# Recognition of a DUF2845 domain-containing protein by a small binder

The target is a DUF2845 domain-containing protein from an unclassified Acinetobacter.

Target sequence: MKYLIFGVILAFCTTAYAANDSRSVRSPDGVIVILGDSRQKVLDAFRRDRPISVNNYFLDDGRVYGRATDYVYQVDNSNYTITVLRERVYRISWERR

Starting binder, which serves as the first template: SIEVKFEPTKDGPKFIILSDDEDLEMEIILRNRKGEERRVKATGAQFNIISKTIKSFEIKYKEDGKEKTEKYKYDPSKPNELEKQ

The predicted pose of the binder on its target:
């Protein structure tokens, strides 16, 4: 009985459809960007694509911290957010449009 | 002048520091719940901070030749609030 109540409460905490993590993205030019790639690799891979947005910020994730940039690109029917942290690709996430 | 806005995100609270001076130079001192201090230099009309561990921060800048310090505290038990001190 008690376990069922706790299970239901925990299920309500997992409602995010917004973003999916990926280890890579293929640019429209066919260049593959992966975790750990340089900022310059991202810019070169998407040099013919205007980003939807570019957002600079300071990230502090507890274990890692530093200057970060989110580059948001449309790839097919998805928005890809490439997070560059300390000049290296830290996270690639995507969300259907 | 400086305005600070707050927005929750999946990566932690987002603090949006807005300035009406695109060339304003600021030093931001972040203090986390483990007692660590991080110093970040920023310029421009908007500077953002995303942190899961932040306890407080200070913004130091010059305006009209005067040094100013603004202090903010974040309480995770009140996740939609940012307290200016």
């Amino acid at each position: 009985m008690k376990y069922l109540i706790f299970g239901v409460i925990l299920a309500f905490c997992t409602t995010a459809y917004a973003a999916n993590d990926s280890r890579s993205v293929r640019s429209p030019d066919g260049v593959i960007v992966i975790l750990g790639d340089s900022r310059q690799k991202v810019l070169d891979a998407f040099r013919r694509d205007r980003p939807i947005s570019v957002n600079n910020y300071f990230l502090d994730d507890g274990r890692v911290y530093g200057r970060a940039t989110d580059y948001v690109y449309q790839v097919d029917n998805s928005n890809y957010t490439i997070t560059v942290l300390r000049e290296r690709v830290y996270r690639i996430s995507w969300e259907r449009r | 002048s400086i305005e600070v806005k707050f927005e929750p995100t999946k990566d932690g609270p987002k603090f949006i520091i807005l300035s009406d001076d695109e060339d304003l130079e600021m030093e931001i001192i972040l203090r986390n719940r483990k007692g660590e201090e991080r110093r970040v230099k920023a310029t421009g009309a908007q500077f953002n901070i995303i942190s899961k561990t932040i306890k407080s921060f200070e913004i130091k800048y010059k305006e009209d030749g005067k040094e100013k310090t603004e202090k903010y505290k974040y309480d995770p038990s009140k996740p939609n609030e940012l307290e200016k001190q």

All structures and all verdicts on binding in this document come from computed models and interface scores, not from experimental measurement.

## The strands facing Phe58 and Asp60

The first design pairs two edits on the binder's fifth strand, Ile49→Lys and Ser51→Arg. Predicted binding is far weaker, and the template stays as it is. In the template, Ile49 makes only loose contact with the target's Phe58, while Ser51 packs against the target's Asp60. With both edits in place, the model no longer settles on a reliable placement of the binder, so there are no new contacts to interpret. The two changes arrive together, and the loss cannot be assigned to either.

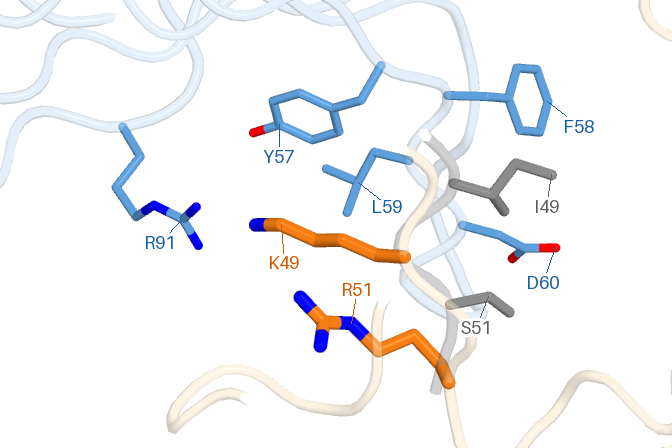
Ile49→Lys and Ser51→Arg near target residues Tyr57, Phe58, Leu59, Asp60 and Arg91, with the old side chains in gray, the new ones in orange and the target's residues in blue. Each close-up shows one of several predicted models, with close polar atoms joined by dashes; the text follows the consensus of the predictions, so the two can differ.

The next design joins Lys10→Gly, in a loop, to Phe47→Trp, on strand 5. The pair is predicted to weaken binding greatly, so neither edit is kept. Lys10 sits close to the target's Arg91, a meeting of like charges, and Phe47 packs on the target's Phe58. Removing the lysine would relieve that repulsion, yet the edited binder has no dependable modelled position. Without one, the contacts cannot say which edit does the harm.

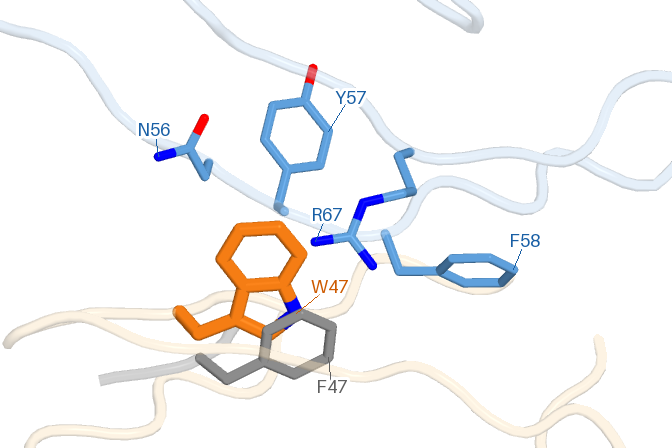
Phe47→Trp near target residues Asn56, Tyr57, Phe58 and Arg67.

Three edits come next: Leu30→Ile on strand 3, Arg38→His on strand 4 and Ile50→Met on strand 5. Predicted affinity is essentially unchanged, and the template is retained. Ile30 still packs on the target's Phe58. His38 keeps the template's packing on target Phe58 and Tyr65 but gives up a salt bridge with target Asp60. Met50 holds on to Tyr57 and loses Leu59, while its backbone hydrogen bonds with Phe58 and Asp60 survive. Elsewhere, the binder's Lys34 gains a hydrogen bond to the backbone of target Gly62, and its Asp11 loses a salt bridge with target Arg91. These gains and losses may roughly cancel.

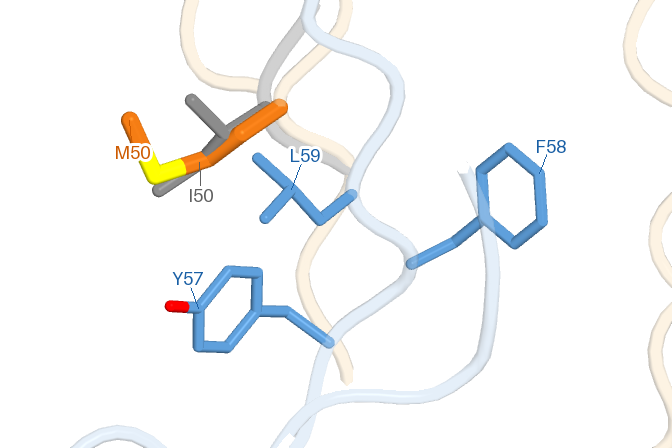
Ile50→Met near target residues Tyr57, Phe58 and Leu59.

Another triple edit combines Pro8→Gln on strand 1, Val40→Ile on strand 4 and Glu58→Asp on strand 6. Predicted binding is stronger, and all three edits pass into the template. Only position 40 meets the target: valine packs on Phe58, and so does isoleucine. Positions 8 and 58 have no lasting contact before or after. The slightly larger isoleucine might fill more space beside the target's aromatic ring, but the edits were not separated, and the listed contacts do not explain the gain.

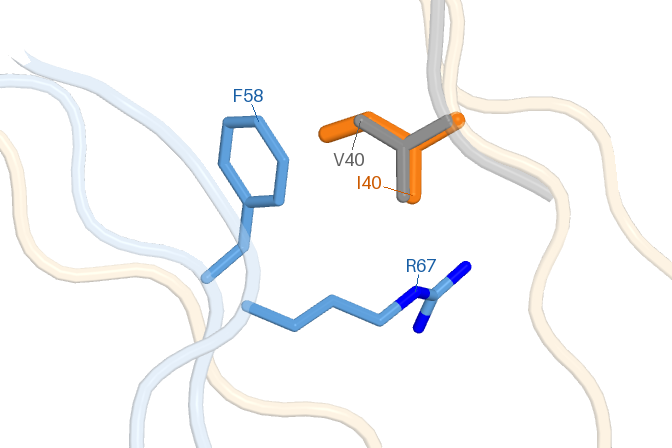
Val40→Ile near target residues Phe58 and Arg67.

## The C-terminal loop and the central strands

Asn80→Asp and Glu83→Lys both fall in the binder's C-terminal loop. Predicted affinity stays level, and the template is unchanged. Neither original side chain has a stable contact with the target. Asp80 comes loosely near the target's Phe6, Lys83 touches nothing consistently, and the binder's modelled position shifts somewhat. The contacts offer no reason to expect a benefit from either charge change.

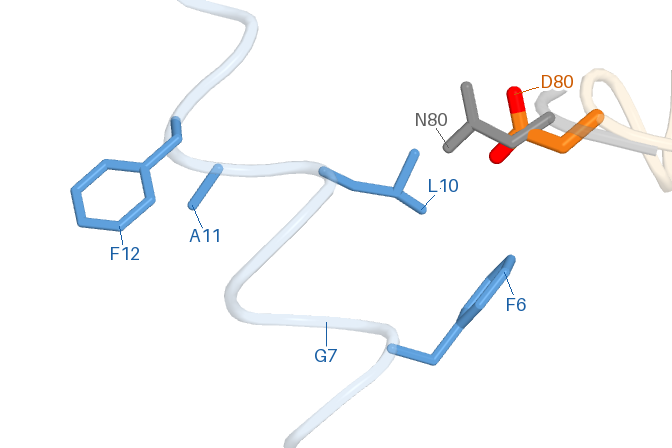
Asn80→Asp near target residues Phe6, Gly7, Leu10, Ala11 and Phe12.

Ile50→Val, on strand 5, is then tried with Glu81→Tyr in the C-terminal loop. The pair makes no real difference to predicted binding and is not carried forward. Val50 reproduces what Ile50 does: it packs on target Tyr57 and Leu59 and keeps the backbone hydrogen bonds with Phe58 and Asp60. Tyr81 finds no steady partner, just like the glutamate before it. The binder's Arg38 additionally packs on target Phe58, without a visible payoff. Valine is probably similar enough in size and polarity to do isoleucine's work here.

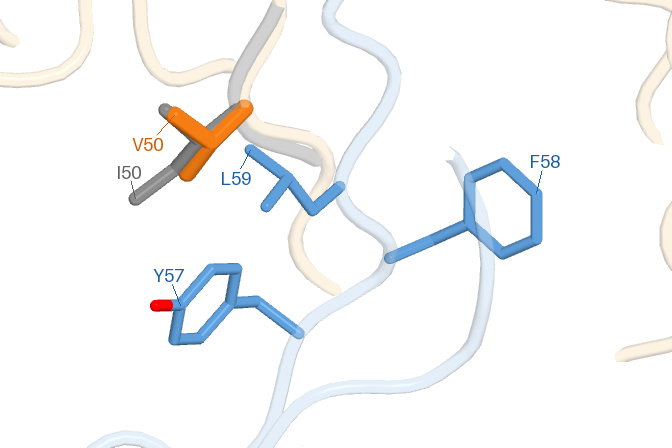
Ile50→Val near target residues Tyr57, Phe58 and Leu59.

A single edit, Lys41→Asn, changes a residue on strand 4. Predicted binding holds steady, and the template keeps its lysine. Position 41 uses its backbone to hydrogen-bond with the target's Arg67, and that bond is present with either residue. Because the side chain is not what makes the bond, swapping it plausibly costs little.

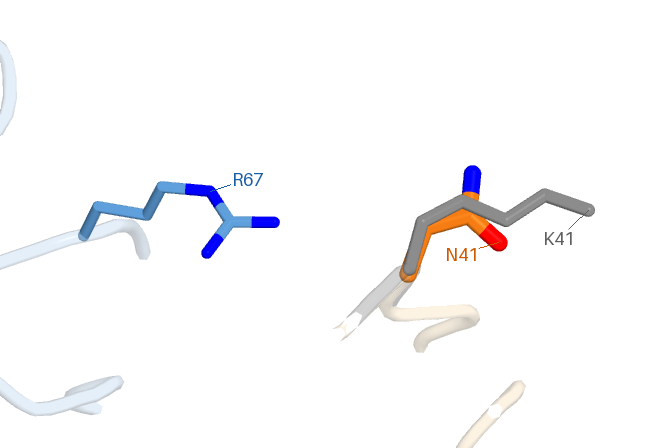
Lys41→Asn near target residue Arg67.

## Around Asp60 and Tyr65

The next design carries Asn32→Lys on strand 3, Lys34→Met in a loop and Phe47→Tyr on strand 5. It is predicted to bind far more weakly, and the template is not altered. On paper, some contacts improve: Lys32 forms a salt bridge with target Asp60, where Asn32 had only grazed it, and the binder's Arg38 gains packing on target Phe58. Tyr47 still packs on Phe58, as phenylalanine did. Met34 loses the lysine's slight contact with target Gly62, and the binder's position shifts. These contacts do not account for so large a loss, and no single edit can be blamed.

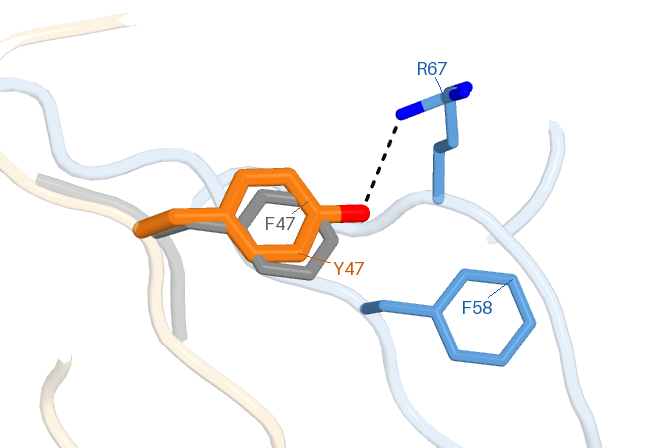
Phe47→Tyr near target residues Phe58 and Arg67.

Two neighbors on strand 5 change together in Ile50→Ala plus Ser51→Arg. Predicted affinity decreases sharply, leaving the template in place. Ile50 normally packs on target Tyr57 and Leu59 and shares backbone hydrogen bonds with Phe58 and Asp60. Ser51 packs on Asp60, and its side chain hydrogen-bonds to that residue's backbone. The edited binder cannot be placed with confidence, so the fate of these contacts is unknown. Alanine offers less nonpolar surface and arginine much more bulk, but this pair does not separate the two effects.

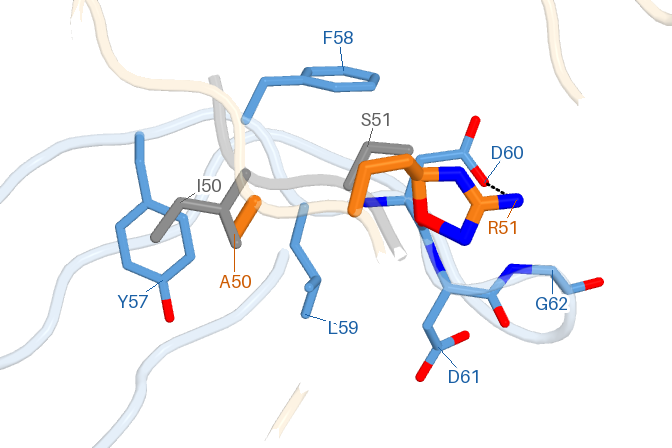
Ile50→Ala and Ser51→Arg near target residues Tyr57, Phe58, Leu59, Asp60, Asp61 and Gly62.

Asn80→Thr returns to the C-terminal loop as a lone edit. Its predicted binding matches that of the template, which stays as it was. Neither asparagine nor threonine has a lasting contact with the target. With nothing to gain or lose at the interface, a flat result is unsurprising.

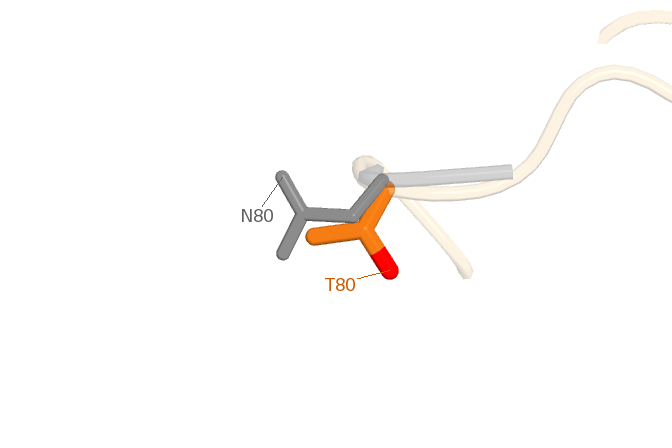
Asn80→Thr, with no target residue close enough to be drawn.

Three edits then cluster at the end of strand 5 and the start of the following loop: Ile49→Ala, Ile50→Val and Lys52→Met. Together they are predicted to weaken binding, and none is adopted. Val50 again keeps all of isoleucine's contacts, and Met52 preserves a backbone hydrogen bond with target Asp60. Ala49 only skims target Tyr57 and Phe58. The binder's Ser51 stops packing on Asp60, although Asn48 gains a side-chain hydrogen bond to the backbone of target Asn56. Ile50→Val was neutral alongside another edit, so suspicion leans toward positions 49 and 52. One possible cost is the loss of lysine's positive charge near acidic Asp60 and Asp61.

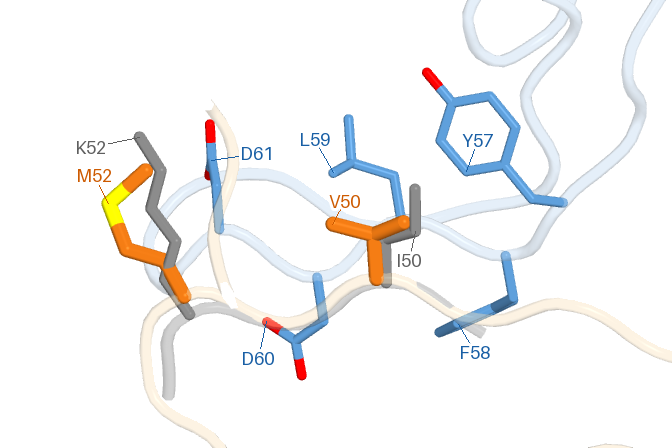
Ile50→Val and Lys52→Met near target residues Tyr57, Phe58, Leu59, Asp60 and Asp61.

Arg38→Ile is made alone, on strand 4. Predicted binding is stronger, and Ile38 enters the template. Arg38 had a salt bridge with target Asp60 and packed on target Tyr65; Ile38 gives up the salt bridge and packs on both Phe58 and Tyr65. Around it, the binder's Ile49 now packs on Phe58 and Lys52 on Asp61, while Leu30 leaves Phe58 and Asn48 leaves Tyr57. Ser51 still hydrogen-bonds to Asp60, though no longer to its backbone. The likely reason for the gain is that a nonpolar side chain suits two aromatic neighbors better than a charged one does, enough to repay the lost salt bridge.

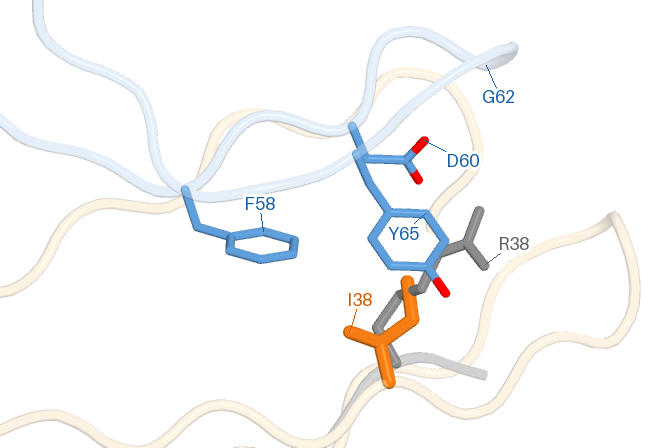
Arg38→Ile near target residues Phe58, Asp60, Gly62 and Tyr65.

## Around Arg67 and the outer surface

Ile40→Tyr and Lys41→Val alter adjacent residues on strand 4. Predicted affinity falls steeply, and the template keeps Ile40 and Lys41. Tyr40 packs on the target's Arg67 instead of Phe58, and Val41 no longer shows the backbone hydrogen bond to Arg67, coming only loosely near it. The binder's Leu30 regains packing on Phe58, which evidently does not compensate in the model. Tyrosine's larger, more polar side chain may be a poor substitute for isoleucine beside Phe58, but the two edits are not resolved from each other.

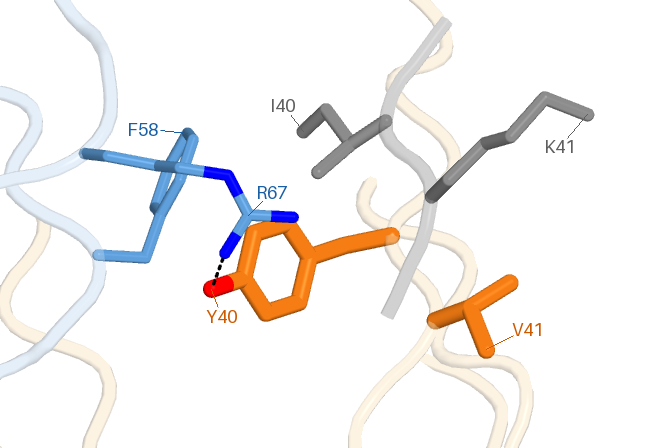
Ile40→Tyr and Lys41→Val near target residues Phe58 and Arg67.

Tyr72→Phe, on strand 7, is combined with Gln85→Glu at the binder's C-terminal end. The outcome is a predicted affinity equal to the template's, so the template does not change. Neither position has a steady contact with the target in either form. Losing a hydroxyl at one and gaining a negative charge at the other therefore leaves the modelled interface untouched.

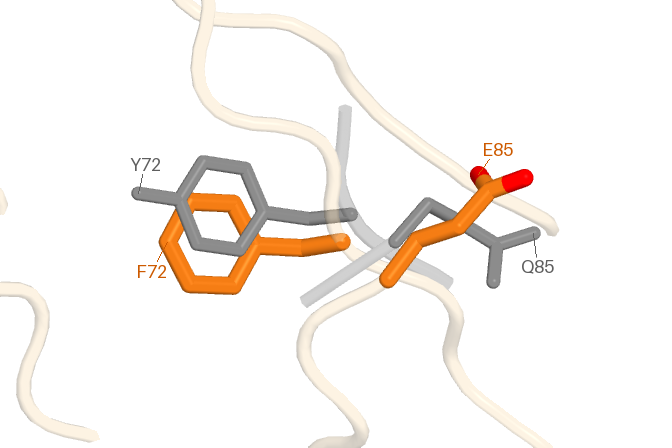
Tyr72→Phe and Gln85→Glu, with no target residue close enough to be drawn.

Lys34→Gln changes one loop residue. It leaves predicted binding about where it was, and lysine remains in the template. Lys34 makes slight contact with target Gly62 and Arg63, whereas Gln34 packs on Gly62. The binder's Asn32 gains a hydrogen bond to Asp60 and its Glu36 packs on Tyr65, while Ile49 loses its packing on Phe58. The gains and the loss may offset one another.

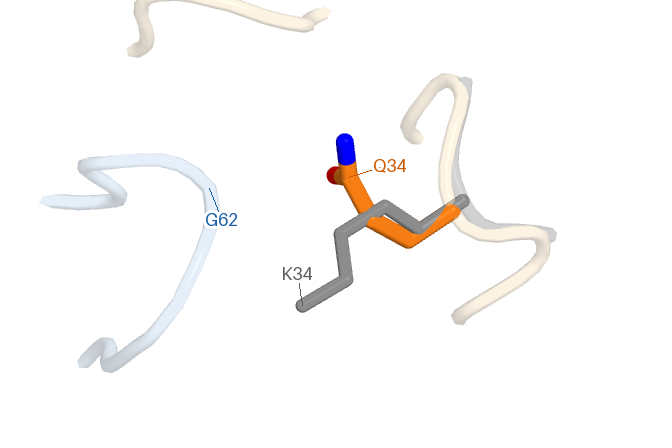
Lys34→Gln near target residue Gly62.

## Ser51 and the Arg91 corner

Ser51→Arg is now tested by itself on strand 5. Predicted binding is far weaker, and serine stays in the template. Ser51 packs on target Asp60 and hydrogen-bonds to it; with arginine, the model gives no trustworthy placement. Opposite charges alone would favor arginine beside an aspartate, so its much greater size is the likelier problem. Here the loss belongs to this edit alone.

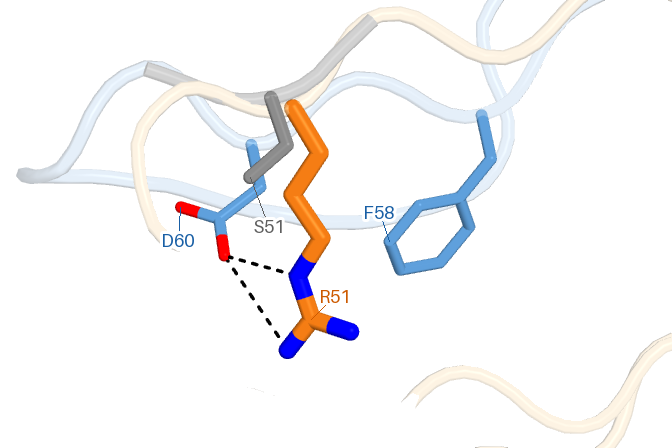
Ser51→Arg near target residues Phe58 and Asp60.

Lys10→Arg and Ala45→Pro change two of the binder's loops. Predicted affinity increases, and both edits join the template. Arg10 forms a salt bridge with the target's Asp21 and packs on Arg91, although it still brings like charge near that residue. Lysine had shown only the like-charge approach. Pro45, like Ala45, has no steady target contact, and the binder's Ile49 loses its packing on Phe58. The new salt bridge is a plausible source of the gain, but an indirect effect of proline cannot be excluded.

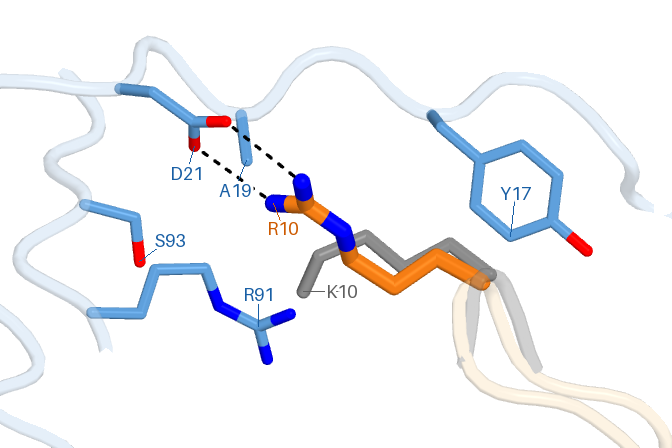
Lys10→Arg near target residues Tyr17, Ala19, Asp21, Arg91 and Ser93.

The following design reverses one of those edits with Arg10→Lys and adds Glu36→Asp on strand 4 and Phe47→Ile on strand 5. Its predicted binding is about equal to the template's, and none of the three is taken up. Lys10 loses both the salt bridge with Asp21 and the packing on Arg91, and Ile47 no longer has a steady contact where Phe47 packed on Phe58. In return, Asp36 packs on Tyr65, the binder's Asn32 hydrogen-bonds to Asp60, and Asn48 packs on Tyr57. These new contacts may make up for the losses, which leaves the separate value of Arg10 uncertain.

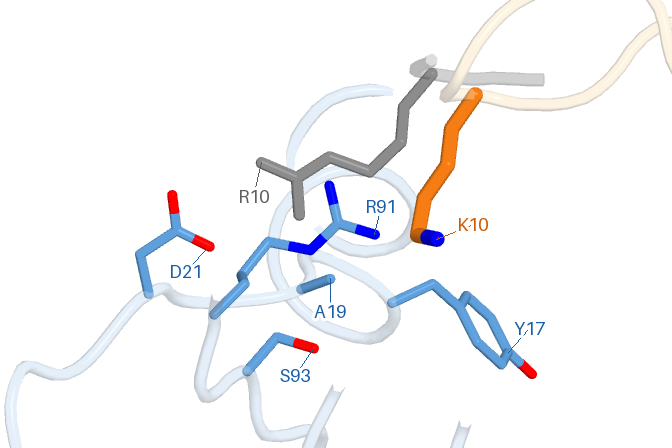
Arg10→Lys near target residues Tyr17, Ala19, Asp21, Arg91 and Ser93.

## The assembled interface

The best design overall is the template as it now stands, with Pro8→Gln, Lys10→Arg, Arg38→Ile, Val40→Ile, Ala45→Pro and Glu58→Asp relative to the start. It is predicted to bind far more strongly than the starting binder, and its modelled placement is confident.

Best design: SIEVKFEQTRDGPKFIILSDDEDLEMEIILRNRKGEEIRIKATGPQFNIISKTIKSFDIKYKEDGKEKTEKYKYDPSKPNELEKQ

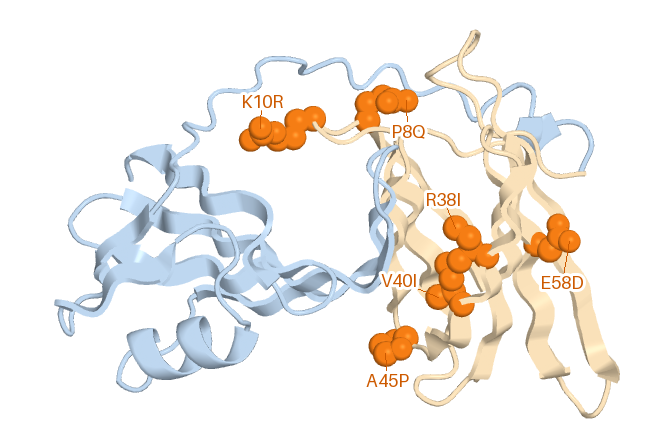
The whole complex, with the target in pale blue, the binder in pale orange and the side chains that differ from the start as orange spheres.

## What this target wants from a binder

The predictions favor a nonpolar face against the target's Phe58 and Tyr65. Isoleucine at binder position 38 has the clearest support, since it was tested alone and improved on arginine. Isoleucine at 40 also fits, though its gain came with two other edits, and the tyrosine that failed there came with a change at 41.

Position 50 favors a medium-sized nonpolar residue. Isoleucine, valine and methionine all keep contact with Tyr57 and the backbone hydrogen bonds to Phe58 and Asp60. Alanine remains unresolved, because it was tried only beside Ser51→Arg.

Position 51 calls for something small and polar next to Asp60. Arginine is the change to avoid: it is predicted to be very damaging alone, and both pairs containing it fared equally badly. At 41, the backbone contact with Arg67 seems to matter more than the side chain, as asparagine does no harm.

Near Asp21 and Arg91, Arg10 and Asp11 supply charges that can pair with the target's, but the advantage of arginine over lysine at 10 is unproven. Keeping Lys52 near Asp60 and Asp61 is sensible, though its replacement was never tested alone. Phenylalanine at 47 packs well on Phe58, yet isoleucine was tolerated in one combination, while tryptophan and tyrosine appeared only in combinations that fared badly.

Positions 72, 80, 81, 83 and 85 make little or no contact, and the edits tried there left predicted binding level. For this target, the modelled gains are more likely to come from the residues facing Phe58, Asp60 and Tyr65.